# A minibinder against a bacterial PIN domain-containing protein

The starting design was an 88-residue minibinder that laid its β-strands across several helices and an exposed strand of its target, a bacterial PIN domain-containing protein. All the complexes described here were modeled, and the binding outcomes are predictions drawn from them rather than measurements.

Target sequence: MKAFFDSSGLAKRYIEEPGSSRVQEILEEATSLGLSAICIPEIVSALCRRKREGSISHQQYQEAKASLLNEAADSFVVNLTQEILLGTIALLEKSILRAMDAIPIACAMEWNADLFVSSDEKQLLAAKKAGLKITQV

Starting binder sequence: DEYDEYTSKNGEILRLYEYEDDDTDYIVVLYKDGGKIYAIILVDYDDDDDDDELVLIEFDGSADFDDIDFDFPIDFAFDDDDVIVFVI

Co-folded model of the target and the binder:
């Protein structure tokens, strides 16, 4: 099945949190992994923040980023085309979302994802309303 | 400037830059689409609130990632009228 990950879900691969095991299970079941072009920057930003706070070392940051980029190379990336931006606007008109939360939903729809994976309840409800199958991690 | 580069399964080449200026992080991804270069810039402000910004820039007339230059803060030095900026 084609699994599309929001950054909030995929980050659990690189940052041990509740739901990390579920993310691994989904990745093992998926035949294809889909990401928005914003996914990698969002996860790198989260890792940078943890390094600034002292939660991870610079070496841990470098190792996590290397793992992330290796995973991204084995995934399909959906760019922010005009169609994606128009779809994002339509989602924002129907649901209370930040643009950064709506963009992955629009990407998953364009990619025809079988499953949308996130840890954000509001994003998941909007994705379900838009017709995507969802899983919370 | 140092960068990371990766090629996705659908053949998309993406280049990642990381900049820090006065405790603001800028995470930049460059990609190509339709013969144009685009930059996604995630602006991570120093405070811990959800006030991060996403900027999409279209560079019409540039053929190479190495032709793209960034001056921070986000007010980019544009000497070409083929650049279009979207702030999301």
């Amino acid at each position: 099945m084609k699994a599309f990950f929001d950054s909030s879900g995929l980050a659990k691969r690189y940052i041990e949190e509740p739901g990390s095991s579920r993310v691994q299970e989904i990745l093992e079941e998926a035949t294809s992994l889909g990401l928005s072009a914003i996914c990698i920057p969002e996860i790198v930003s989260a890792l940078c923040r943890r390094k600034r706070e002292g939660s991870i070392s610079h070496q841990q940051y470098q190792e996590a980023k290397a793992s992330l980029l290796n995973e991204a190379a084995d995934s399909f990336v959906v760019n922010l085309t005009q169609e994606i931006l128009l779809g994002t606007i339509a989602l924002l008109e129907k649901s209370i979302l930040r643009a950064m939360d709506a963009i992955p939903i629009a990407c998953a729809m364009e990619w025809n994802a079988d499953l949308f994976v996130s840890s954000d309840e509001k994003q998941l409800l909007a994705a379900k309303k838009a017709g995507l199958k969802i899983t919370q991690v | 400037d140092e960068y990371d580069e990766y090629t996705s399964k659908n053949g998309e080449i993406l280049r990642l830059y990381e900049y820090e200026d006065d405790d603001t992080d800028y995470i930049v991804v460059l990609y190509k689409d339709g013969g144009k270069i685009y930059a996604i810039i995630l602006v991570d402000y120093d405070d811990d609130d959800d006030d991060d910004e996403l900027v999409l820039i279209e560079f019409d007339g540039s053929a190479d990632f190495d032709d793209i230059d960034f001056d921070f803060p986000i007010d980019f030095a544009f000497d070409d009228d083929d650049v279009i900026v979207f702030v999301i």

In the middle of the interface, binder Ile27, Val29 and Leu42 gathered around target Pro41. To one side, binder Tyr6 lay against target Ile40, Leu69 and Ala72, and the following loop paired its backbone with target Ser75. To the other, binder Ile40 and Leu54 covered target Ile38. Acidic binder residues formed salt bridges with target Arg49, Arg52 and Lys65.

1. The first mutant had tryptophan in place of binder Leu42, which rested against target Pro41, Glu42 and Met100. The mutation was predicted to be neutral and was not kept. The indole preserved those contacts and added a hydrogen bond to target Ser45, so there seemed to be room for a larger residue but little reward for it.

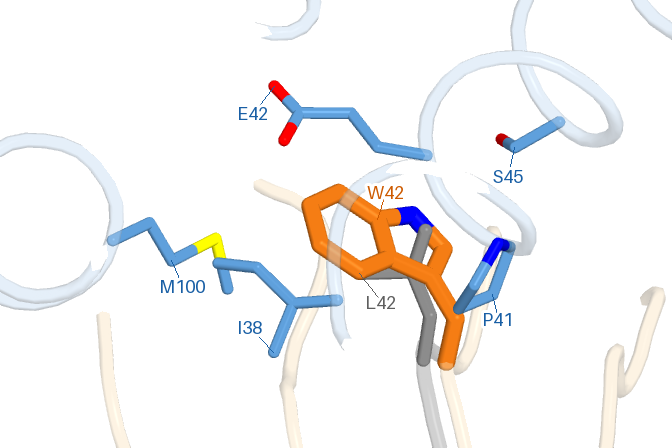
Tryptophan in place of Leu42 near target Pro41, Glu42, Ser45 and Met100, with the old side chain gray, the new one orange and target residues blue. In every panel, a dashed line is a polar contact in that particular model; some don't hold up in repeat predictions, and the text doesn't count them.

2. Proline went in place of binder Glu18, and threonine in place of Ile27. The glutamate had touched target Val44, hydrogen-bonded to Tyr61 and paired with Lys65, while the isoleucine lay on target Pro41, Val44 and Ser45. This mutant scored far below the starting design and could not be placed reliably on the target. Proline may have disrupted the second strand while removing a salt bridge, and threonine brought a hydroxyl to a largely nonpolar contact, but their effects could not be separated.

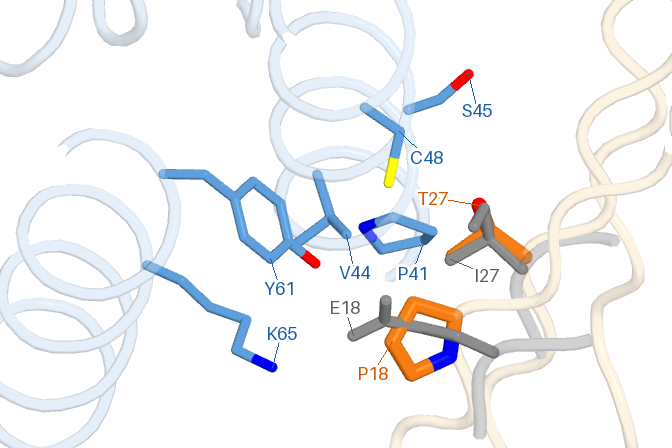
Proline in place of Glu18 and threonine in place of Ile27, with target Pro41, Val44, Tyr61 and Lys65.

3. Valine was tried in place of binder Ile27, shortening the side chain over target Pro41, Val44 and Ser45. It scored level with the starting design, which remained the current lead. Valine reached the same residues, suggesting that the extra carbon of isoleucine contributed little.

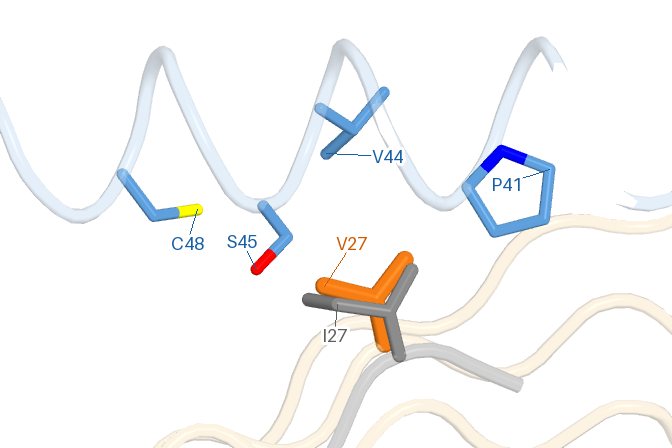
Valine in place of Ile27, beside target Pro41, Val44, Ser45 and Cys48.

4. On the binder's fourth strand, leucine was put in place of Ile40, which touched target Ala37, Ile38 and Leu80. The mutant was a better predicted binder and became the current lead. Leucine had the same neighbors, but elsewhere a backbone hydrogen bond appeared between binder Thr7 and target Ala73. Moving the side chain's branch point may have let the sheet settle differently, although the local contacts did not explain the gain.

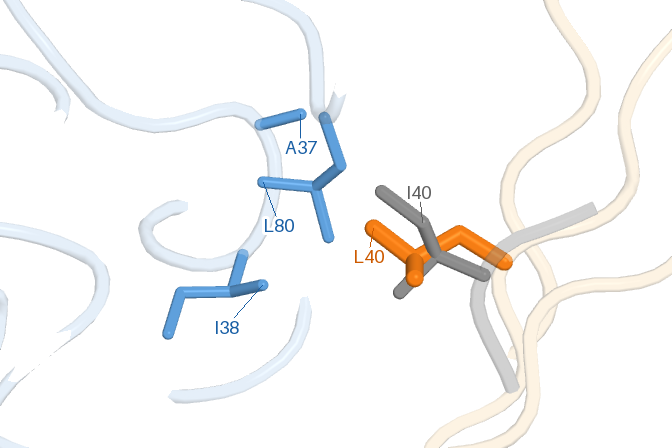
Leucine in place of binder Ile40, with target Ala37, Ile38 and Leu80.

5. This mutant carried glutamate in place of binder Asp33, which only grazed target Asn79 and Thr81. The predicted effect was neutral, and aspartate stayed. The longer side chain hydrogen-bonded to target Asn79 and leaned on Thr81, but the cost of ordering a flexible residue and displacing water may have offset those contacts.

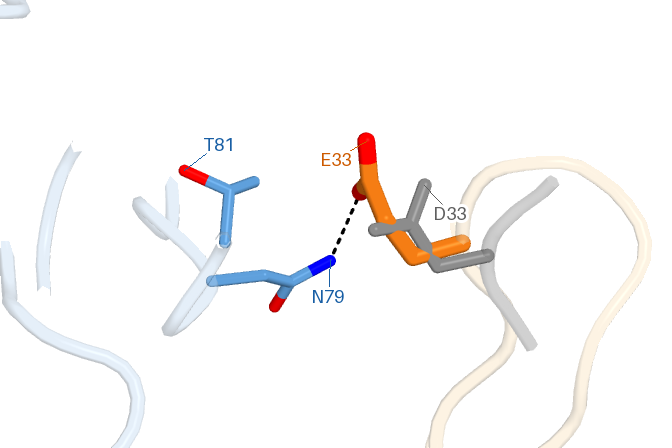
Glutamate in place of Asp33, near target Asn79 and Thr81.

6. A binder loop received tyrosine in place of Lys9 and phenylalanine in place of Asn10. The lysine had run along target Asp74, Ser75 and Phe76, pairing its backbone with Ser75, and the asparagine had also touched Phe76. The combination was predicted to be strongly deleterious. No trustworthy pose emerged, so the new contacts were unknown. Perhaps the loop could not accommodate a ring at position 10, either in itself or beside another ring.

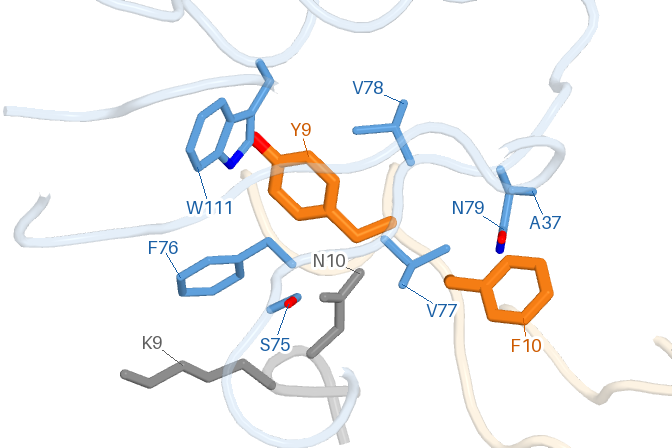
Tyrosine in place of Lys9 and phenylalanine in place of Asn10, laid onto the earlier design's pose near target Ser75, Phe76 and Val77.

7. Tyrosine was introduced in place of binder Leu14, with glutamine in place of Asp46. In the current lead, the leucine had no consistent target contact, and the aspartate formed a salt bridge with target Arg52. The mutant scored above the lead, and both mutations were carried forward. Tyr14 lay on target Val77 and hydrogen-bonded to Asn79, which also gained a bond from binder Asp33. Gln46 still touched target Arg52, without the charge pairing. Tyrosine's ability to serve adjacent nonpolar and polar residues offered a plausible explanation, but neither mutation was tested alone.

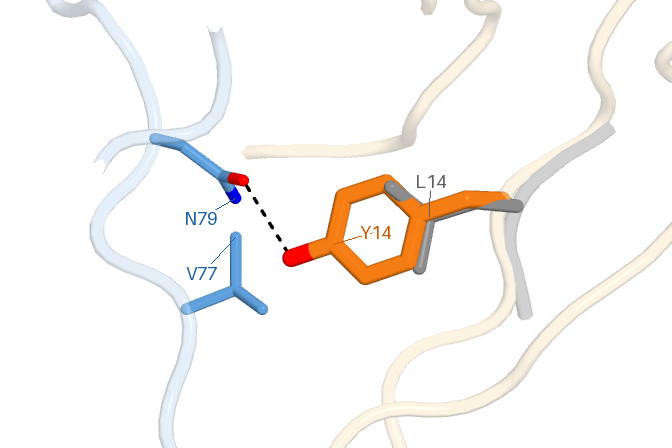
Tyrosine in place of Leu14, with target Val77 and Asn79.

8. Valine in place of binder Ile27 was tried again in the new lead, where isoleucine touched target Pro41 and Ser45. It was neither a better nor a poorer predicted binder, and was set aside. Valine held both contacts, and it and binder Leu16 now met target Val44. Either branched hydrophobic residue apparently covered this patch adequately.

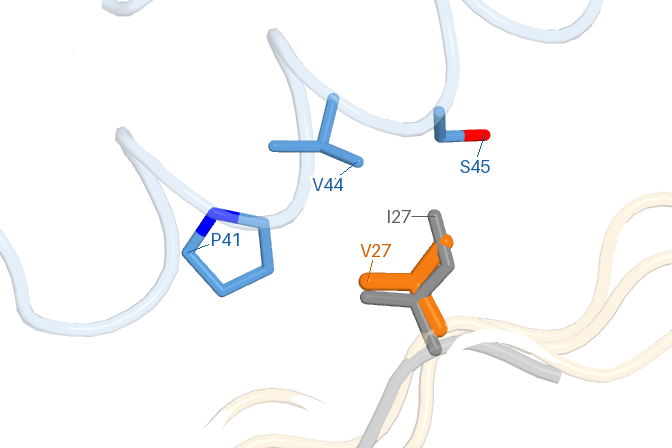
Valine in place of Ile27, facing target Pro41, Val44 and Ser45.

9. Glutamine went in place of binder Tyr31, which leaned on target Asn79 and hydrogen-bonded to the backbone of Leu80. The prediction was neutral, leaving the lead unchanged. Glutamine reproduced both interactions, which probably explained the tolerance. Elsewhere, binder Lys32 gained a backbone hydrogen bond to target Asn79, while binder Leu40 lost touch with target Ile38.

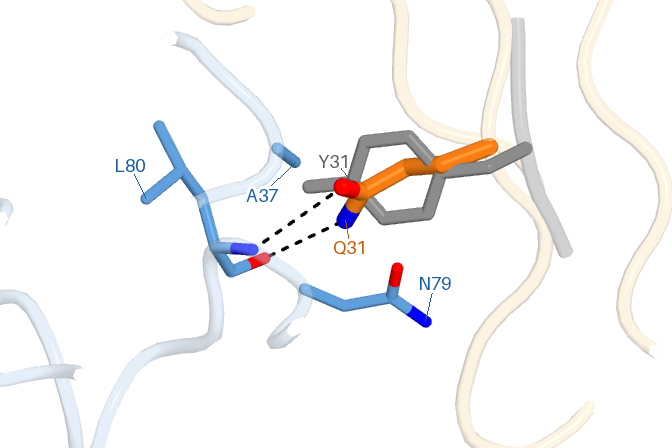
Glutamine in place of Tyr31, near target Ala37, Asn79 and Leu80.

10. Phenylalanine in place of binder Tyr6 was combined with valine in place of Ile27. The tyrosine had covered target Ile40, Leu69 and Ala72, and the isoleucine target Pro41 and Ser45. The pair scored about even with the current lead and was not adopted. Those contacts survived, with Phe6 adding target Ala73 and Val27 adding target Val44. Binder Lys9 took over the backbone bond to Ala73 from Thr7 and formed a salt bridge with target Asp74. The hydroxyl at position 6 therefore looked dispensable.

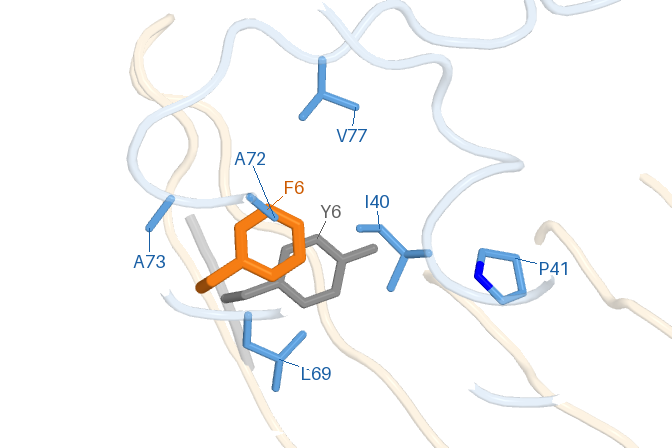
Phenylalanine in place of Tyr6, among target Ile40, Leu69, Ala72 and Ala73.

11. Leucine was put in place of binder Phe72, a loop residue with no lasting hold on the target. This was predicted to be neutral, so phenylalanine remained. Leucine also stayed clear of the interface, presumably leaving it undisturbed.

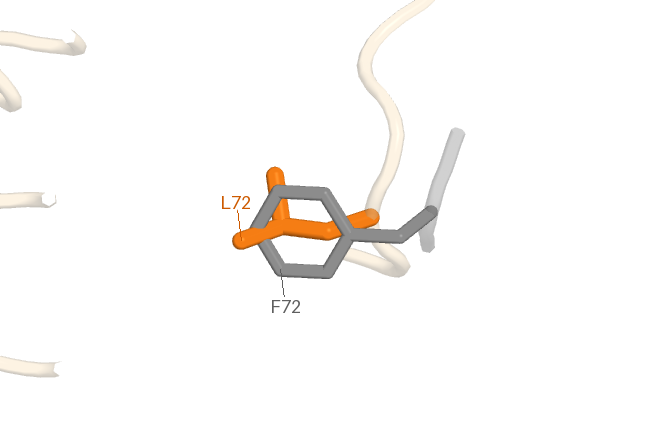
Leucine in place of Phe72, with no target residue near enough to draw.

12. The binder's sixth strand received threonine in place of Val87, which made no regular contact with the target. The mutant scored alongside the current lead and did not replace it. Threonine found no partner either, and its similar branched shape probably suited the strand.

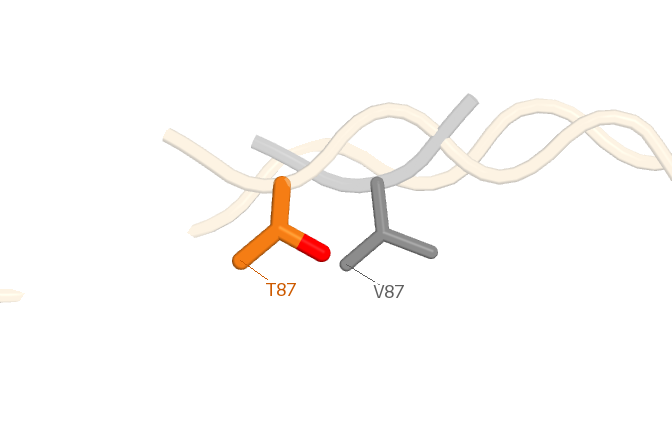
Threonine in place of Val87, with no target residue within drawing range.

13. Phenylalanine in place of binder Tyr31 removed the hydroxyl from a residue that touched target Asn79 and bonded to the Leu80 backbone. The mutation was neutral in the prediction and was not retained. The ring stayed on Asn79, but the bond to Leu80 disappeared, as did that between binder Asp33 and target Asn79. Neither bond appeared to be worth much, perhaps because water could substitute.

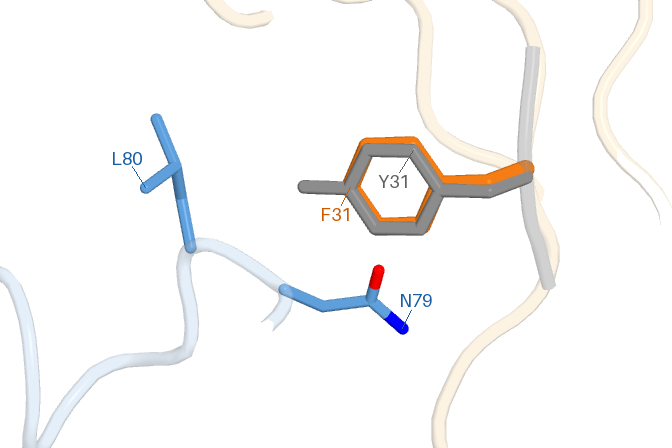
Phenylalanine in place of Tyr31, beside target Asn79 and Leu80.

14. Here phenylalanine in place of binder Tyr6 came with proline in place of Asp52. The tyrosine had sat on target Ile40, Leu69 and Ala72, and the aspartate had paired with target Arg49. The mutant was a comparable predicted binder, and the lead stood. Phe6 kept its patch and added target Ala73, whose backbone bond again shifted to binder Lys9. Pro52 made no stable contact, and binder Asp44 lost its salt bridge to target Arg52. Those arginine pairings seemed expendable, though a new bridge from binder Lys9 to target Asp74 could have compensated.

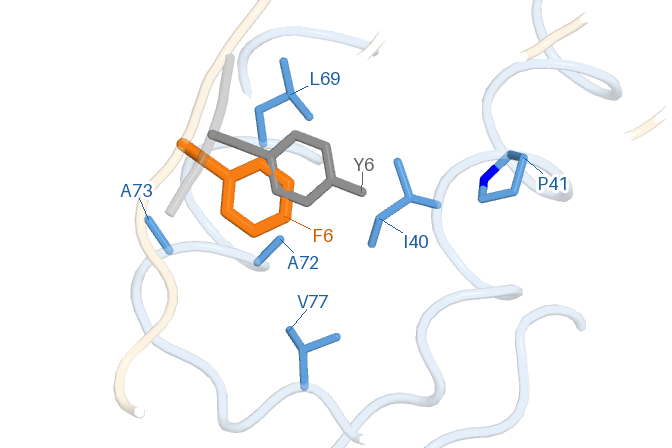
Phenylalanine in place of Tyr6, with target Ile40, Pro41, Leu69, Ala72 and Ala73.

15. Tyrosine alone went in place of binder Lys9, which lay along target Asp74, Ser75 and Phe76. It scored about the same as the current lead and was not kept. The contacts persisted, including the backbone bond to target Ser75, which needed no particular side chain. The large loss in mutant 6 thus probably arose from Phe10 or from the two rings together.

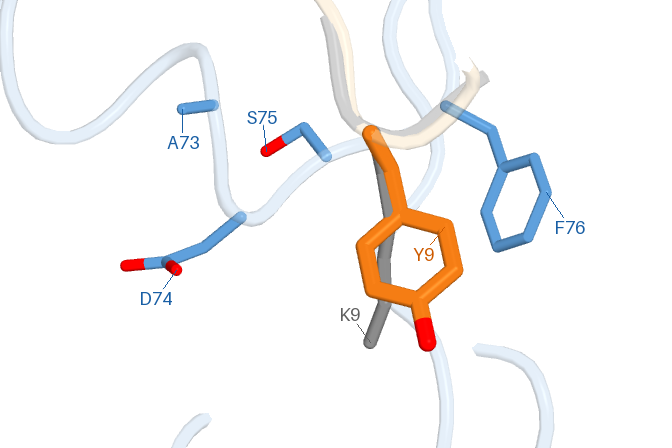
Tyrosine in place of Lys9, along target Ala73, Asp74, Ser75 and Phe76.

16. Glutamine in place of binder Asn10 and leucine in place of Val29 lengthened side chains that touched target Phe76 and Pro41, respectively. Together they were predicted to be neutral, and neither was carried forward. Both kept their partners and Leu29 also reached target Ala37, but binder Leu42 came away from target Pro41. The added bulk seemed merely to redistribute the packing.

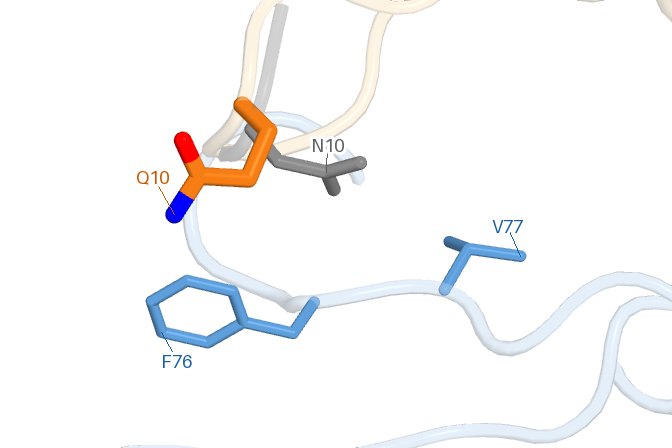
Glutamine in place of Asn10, near target Phe76 and Val77.

17. Glycine went in place of binder Tyr6, and aspartate in place of Glu18. The ring had covered target Ile40, Leu69 and Ala72, while the glutamate engaged target Val44, Tyr61 and Lys65. The result was a poorer predicted binder. Gly6 had no dependable contact, and Asp18 only brushed target Cys48 and Tyr61, without the hydrogen bond or salt bridge. Binder Tyr14 left target Val77 and Asn79 for the vacated patch. Losing the ring, loosening the strand with glycine and shortening the acid could each have contributed.

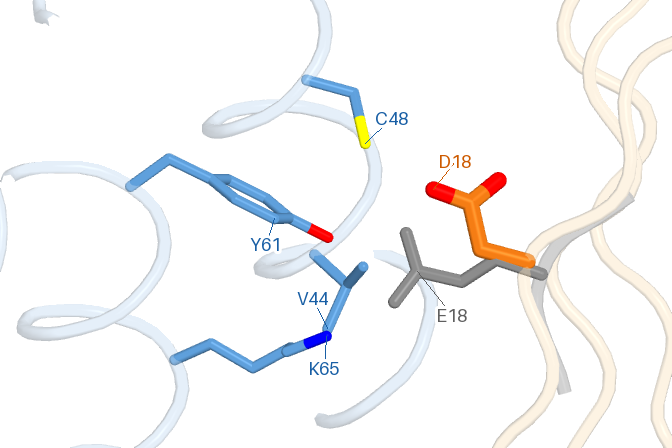
Aspartate in place of Glu18, with target Val44, Cys48, Tyr61 and Lys65.

18. Tryptophan in place of binder Glu18 was paired with tyrosine in place of Leu54. The glutamate had met target Val44, Tyr61 and Lys65, and the leucine target Ile38 and Met100. This mutant scored below the current lead. Trp18 touched only target Cys48. Tyr54 kept target Met100 but traded Ile38 for a hydrogen bond to Glu42, and binder Thr7 lost its backbone bond to target Ala73. The new aromatic contacts probably failed to repay what was lost, though either mutation might have been responsible.

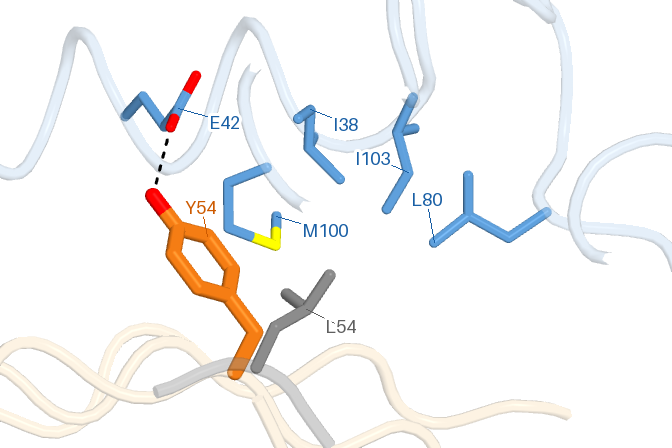
Tyrosine in place of Leu54, among target Ile38, Glu42, Leu80, Met100 and Ile103.

The best design overall was mutant 7, carrying leucine in place of binder Ile40, tyrosine in place of Leu14 and glutamine in place of Asp46. It was a far better predicted binder than the starting design, and its interface was modeled with confidence.

Final binder sequence: DEYDEYTSKNGEIYRLYEYEDDDTDYIVVLYKDGGKIYALILVDYQDDDDDDELVLIEFDGSADFDDIDFDFPIDFAFDDDDVIVFVI

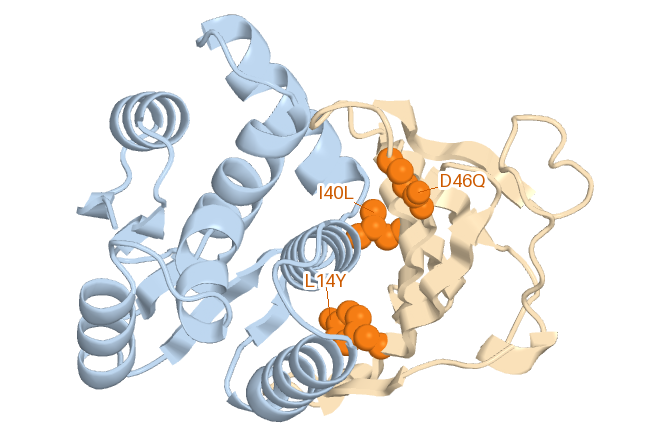
The final complex, with the target pale blue, the binder pale orange and the side chains that differ from the start as orange spheres.

The predictions favored a sheet with a hydrophobic center: aliphatic residues at binder positions 27, 29 and 42 around target Pro41, and leucines at 40 and 54 over target Ile38. Leu40 was the only mutation shown to help by itself, while extra bulk at 29 or 42 brought no evident gain. They also favored an aromatic ring at binder position 6, backbone pairing with target Ala73 and Ser75, and binder Tyr14 across target Val77 and Asn79, although its benefit was seen only together with Gln46.

Among the polar positions, glutamate at binder position 18 had the charge and reach for target Tyr61 and Lys65. Every mutant that replaced it scored lower, though each carried a second mutation. Acidic binder residues complemented target Arg49 and Arg52, but not every salt bridge seemed necessary, and individual hydrogen bonds from positions 31, 33 and 42 made little difference. The combinations to avoid were aromatic residues at both 9 and 10, and loss of Glu18 together with glycine at 6, threonine at 27 or tyrosine at 54.